Mutations in a nanobody against a bacterial DUF177 domain-containing protein

Target sequence: MKLKISNFISLAVGYKEESDFKIKEPIDDLRLSKPIKAHLTLMRLKEGISVKIEDMETACDTACVKCLYKFSSGIKVPYAERVYYMEKPQSFDVEADQPDIFMVDLKQNEIDLTEMIRQEILLHFEPYQVCSKGCKGLCPKCGTNLNKKKCKCKIEKPDPEGTYKPFKNLKDLIK

Starting nanobody: EVQLVESGGGVVQPGGSLRLSCVASRIILLFFAMAWYRQTPGNQRDWLATIENDDSTNYADSVKGRFTVSRDNAKNTVYLQMNSLRPEDTALYYCRDENNDYWGQGTLVTVSS

The site was formed mainly by the target's strand residues L3, K4, Y15, E17 to K22, L40 and L42, together with helical N7 and F8 and loop residues M1, I5, S6, L11 and K24. It offered both hydrophobic side chains and charged ones, and the nanobody met it with all three of its binding loops (CDRs).

All structures and binding outcomes were computed with a model, and none was measured. Residues were numbered sequentially along each chain, not by an antibody scheme. Every mutation was made in the binder, and each variant was compared with its parent, the best design up to that point.

1. N53S shortened a CDR2 residue that had packed against the target's K4. The binder bearing it was predicted to engage the target more tightly than the parent did. S53 gave up that packing, but its backbone hydrogen-bonded to the target's N7, and the binder's L30 gained contact with the target's F8. The new bond did not use the serine hydroxyl, so the gain may have come from a small shift in how the loops sat. N53S was carried forward.

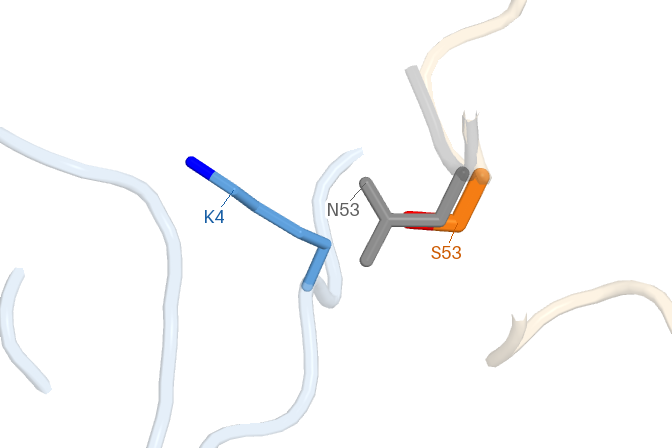
N53S near the target's K4, with the earlier binder laid onto the new pose, the old side chain in gray, the new one in orange and target residues in blue. Here and below, any dashes link polar atoms that lie close in one sampled model; some don't hold up in repeat predictions, and the text doesn't count them.

2. R26N and I27H changed neighboring CDR1 residues. Both had packed against the target's D20, and R26 had also shared a backbone-to-backbone hydrogen bond with it. Per the model, binding moved sharply downward. The variant could not be placed reliably on the target, so its contacts were unknown. Removing a positive charge and a hydrophobic side chain beside an aspartate may have loosened this end of the loop, though the two effects could not be separated. The parent was kept.

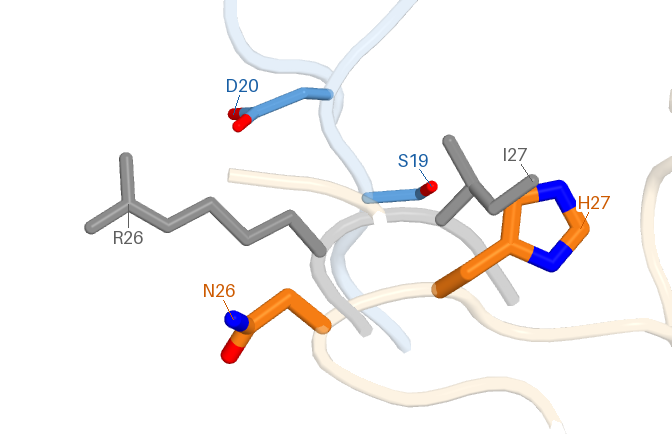
R26N and I27H beside the target's S19 and D20.

3. L29I altered a CDR1 residue with no consistent target contact, while D101G removed a CDR3 side chain that had packed and formed a salt bridge with the target's K24. The predicted effect was a severe impairment, and no trustworthy pose emerged. Glycine could not pair with lysine and would have made the loop more flexible, which offered a plausible cause, but L29I might also have contributed. Neither was retained.

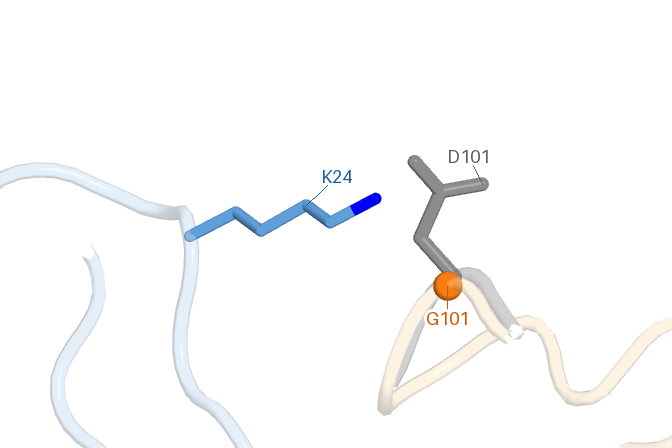
D101G beside the target's K24.

4. R26V and I27L placed aliphatic side chains at the CDR1 positions that had rested on the target's D20, where R26 also made its backbone hydrogen bond. Carrying them, the binder was expected to interact far more weakly than the parent, and its position became uncertain. Leucine preserved hydrophobicity at 27, but valine, like asparagine earlier, removed the charge at 26. That shared loss was a possible explanation, although the shape of residue 27 had changed both times too. The pair was dropped.

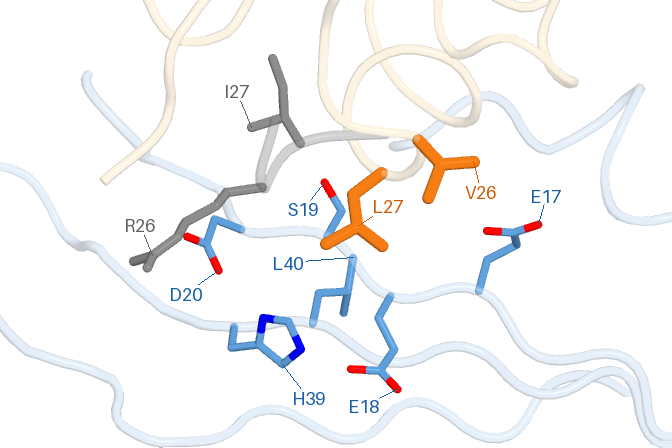
R26V and I27L laid onto the parent's pose, near the target's E17 to D20, H39 and L40.

5. D54E lengthened a CDR2 residue that had only grazed the target's S6 and N7. N100Y enlarged a CDR3 residue that had packed on the target's F21 and hydrogen-bonded to the backbone of its K22. When both were introduced, the modelled complex was much weaker and lacked a dependable geometry. A tyrosine ring probably could not reproduce the short amide's bond to the strand, though a cost from D54E was not excluded. The parent stayed.

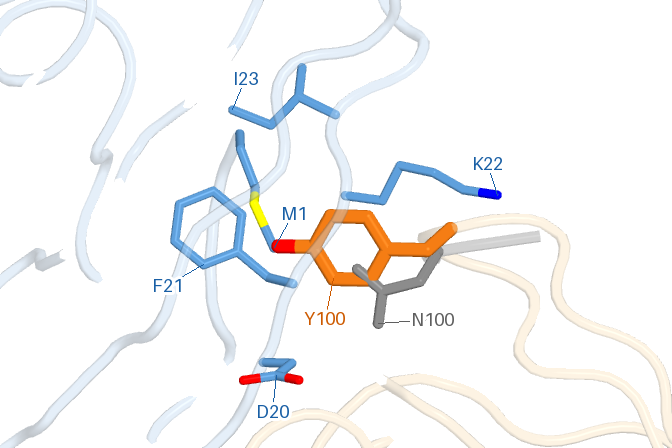
N100Y laid onto the parent's pose, near the target's M1 and D20 to I23.

6. Y102F removed the hydroxyl from a CDR3 ring that had lain against the target's K22. In this variant, the computed interaction was weakened. F102 still packed on that lysine, and the binder's S53 even gained a hydrogen bond to the backbone of the target's K4, so the contacts did not explain the loss. The more polar tyrosine may have been better suited to a charged surface, and it was kept.

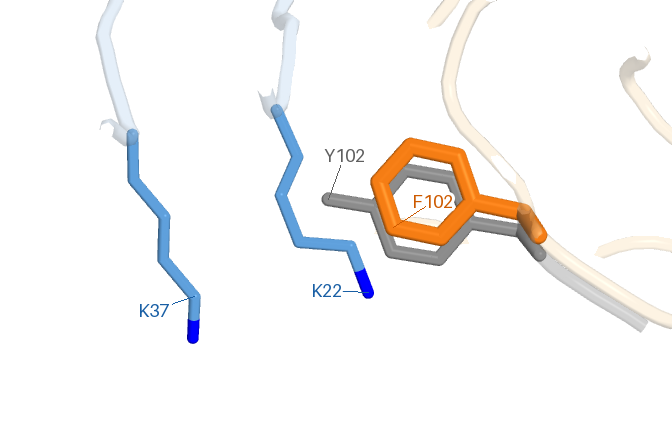
Y102F with the target's K22 and K37.

7. N100E alone replaced the asparagine that had touched the target's F21 and bonded to its K22 backbone. The resulting binder was predicted to engage the target far less tightly than the parent, with no reliable binding mode. Glutamate was longer, charged and unable to donate a hydrogen bond as an amide does. Together with the tyrosine variant, this suggested that the position needed a compact, neutral polar group. N100 was retained.

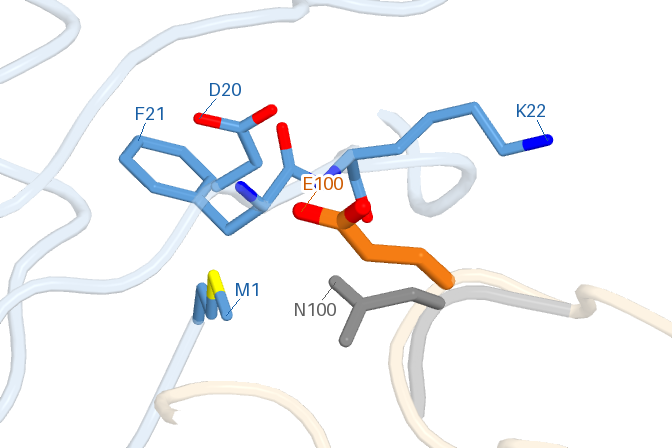
N100E laid onto the parent's pose, near the target's M1 and D20 to K22.

8. R26H and D101G changed the CDR1 arginine that had packed and backbone-bonded with the target's D20, and the CDR3 aspartate paired with the target's K24. Modelled binding fell steeply, and the placement of the binder was unresolved. Histidine was shorter than arginine and mostly neutral, so charge complementarity was probably reduced at both places. Neither mutation was tested alone, and neither was carried forward.

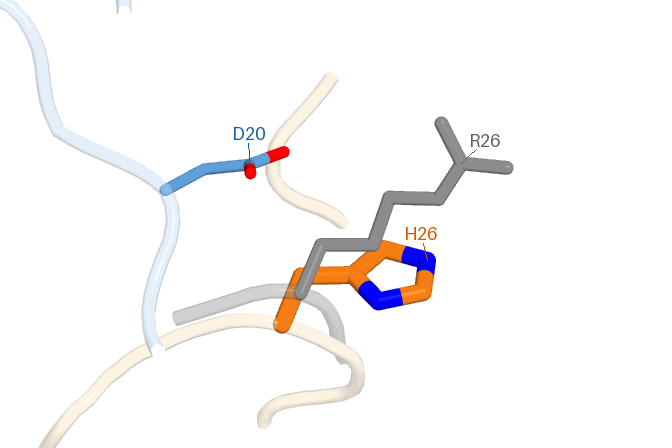
R26H laid onto the parent's pose beside the target's D20.

9. F31W enlarged a CDR1 ring that had nestled among the target's F8, E17, S19 and L42. The model indicated a major impairment and gave no credible pose. Phenylalanine was already closely surrounded in this partly hydrophobic recess, so the bulkier indole probably did not fit. F31 stayed.

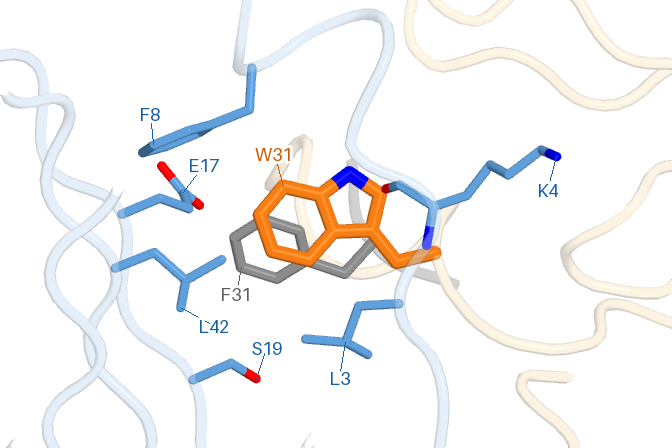
F31W among the target's L3, K4, F8, E17, S19 and L42.

10. F32I and Y102N replaced aromatic residues: F32 in CDR1 had packed on the target's M1 and L3, and Y102 in CDR3 on its K22. With both mutations, the predicted interaction was far weaker than the parent's, and the model could not settle on an arrangement. Smaller side chains likely covered the hydrophobic patch and the lysine's carbon chain less well, though the share of each was unknown. Both were discarded.

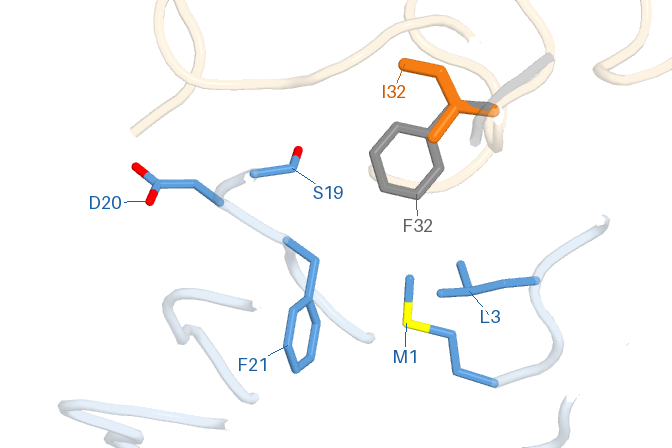
F32I laid onto the parent's pose, near the target's M1, L3 and S19 to F21.

11. I28S changed a CDR1 residue that had packed on the target's E17 and S19 and bonded to S19 through its own backbone. S53N restored the original CDR2 residue, where serine had made a backbone hydrogen bond to the target's N7. With these introduced, the computed complex was much tighter. S28 kept the S19 bond and the E17 packing and added a hydrogen bond to E17. N53 kept the N7 bond, packed on the target's K4 and bonded to its backbone. The binder's F31 gained contact with the target's L3 and L40, while its L30 traded the target's N7 for E17.

This variant differed from the starting nanobody only by I28S and far exceeded it in predicted binding, which isolated the serine's benefit. A small hydroxyl-bearing residue probably suited the glutamate better than isoleucine did, and may have let F31 seat more fully. This became the parent.

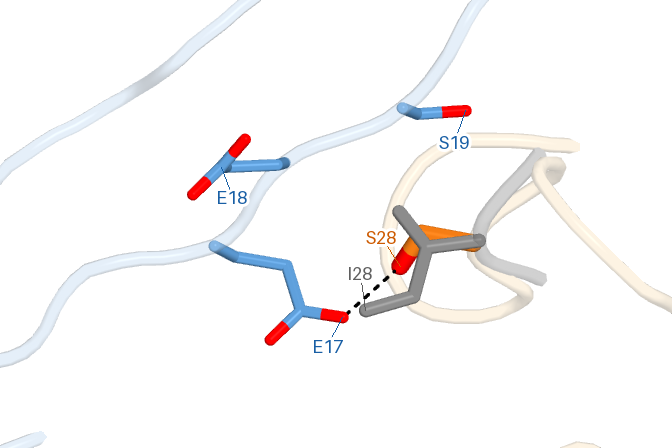
I28S beside the target's E17, E18 and S19.

12. I27F put an aromatic ring where isoleucine had packed on the target's D20. The modelled interaction was weakened. F27 left D20 and only brushed the target's E18 and S19. The binder's F32 gained packing on the target's S19 and F21, and its E98 made a backbone hydrogen bond to the target's K24, but its Y102 lost contact with the target's K22. The ring apparently fitted poorly and shifted the interface, at a cost the added contacts did not repay. I27 was kept.

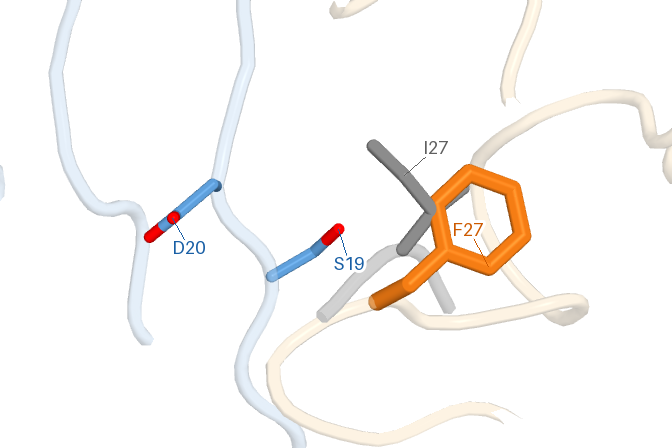
I27F beside the target's S19 and D20.

13. S28I replaced the serine hydrogen-bonded to the target's E17 and S19, and N58K added a charge at a CDR2 position with no stable target contact. This binder was expected to hold the target much less tightly than the parent. I28 packed on E17 and S19 and kept the backbone bond to S19, but lost the E17 hydrogen bond. K58 stayed clear of the target, while the binder's R96 came near the like-charged target K24. The result agreed with the earlier evidence for serine, although N58K could have added to the loss. The parent stood.

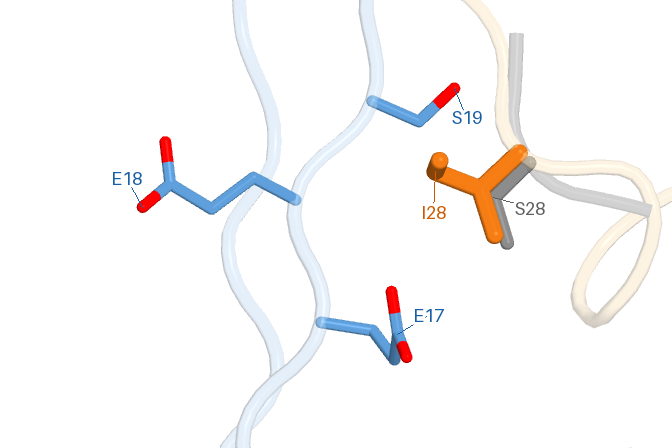
S28I beside the target's E17, E18 and S19.

14. S28A removed only the hydroxyl from the serine that had bonded to and packed on the target's E17. Per the model, binding moved downward. A28 kept the backbone bond to the target's S19 but lost E17 altogether, and the binder's F31 no longer reached the target's L40. Small size alone therefore seemed insufficient, pointing to a contribution from the hydroxyl itself. S28 was retained.

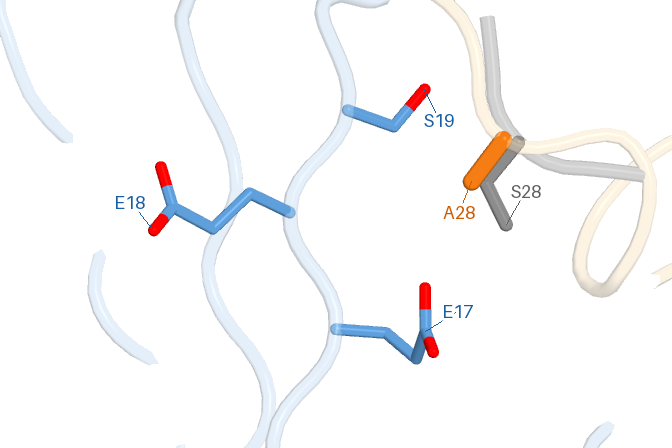
S28A beside the target's E17, E18 and S19.

15. L29K in CDR1 and N58K in CDR2 placed lysines at positions that had made no lasting contact with the target. The predicted result was a severe impairment, with no well-defined pose. Lost side-chain contacts could not explain it. An earlier variant with N58K had kept its pose, which hinted that L29 helped support the shape of CDR1, but this was not isolated. Neither mutation was kept.

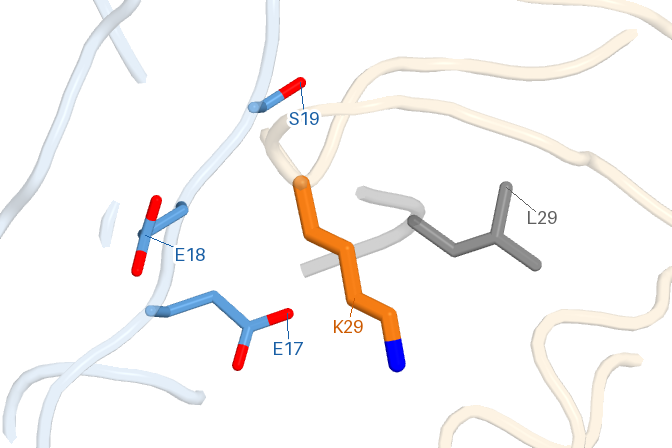
L29K laid onto the parent's pose, near the target's E17, E18 and S19.

The best design overall was variant 11, the starting nanobody with I28S alone. Its predicted binding was far better than that of the start, and its interface was modelled with moderate confidence.

Final sequence: EVQLVESGGGVVQPGGSLRLSCVASRISLLFFAMAWYRQTPGNQRDWLATIENDDSTNYADSVKGRFTVSRDNAKNTVYLQMNSLRPEDTALYYCRDENNDYWGQGTLVTVSS

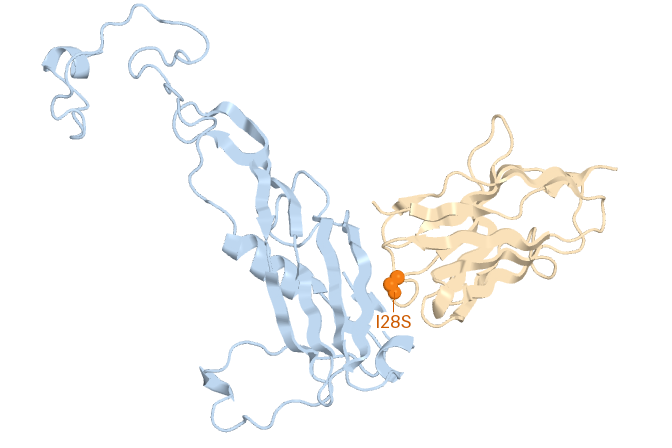
The final complex, with the target in pale blue, the binder in pale orange and the side chain that differs from the start as orange spheres.

The predictions favored a binder that followed the target's E17 to K22 strand with hydrogen bonds and covered the hydrophobic patch beside it. The clearest preferences were for a small hydroxyl side chain at binder position 28, facing the target's E17; phenylalanine at 31, against the target's L3, F8, L40 and L42; and a compact amide at 100, by the target's K22 backbone. The binder's I27 on the target's D20 and its Y102 on the target's K22 were also preferred to phenylalanine.

The final model further relied on salt bridges from binder R26 to target D20 and binder D101 to target K24, and on binder F32 covering target M1 and L3, though these were changed only in paired mutations. Position 53 accommodated either serine or asparagine near the target's K4 and N7. The predictions argued against larger rings at 27 or 31, losing the hydroxyl at 28 or 102, and a longer or charged residue at 100. More tentatively, they discouraged removing either salt-bridge partner or replacing L29.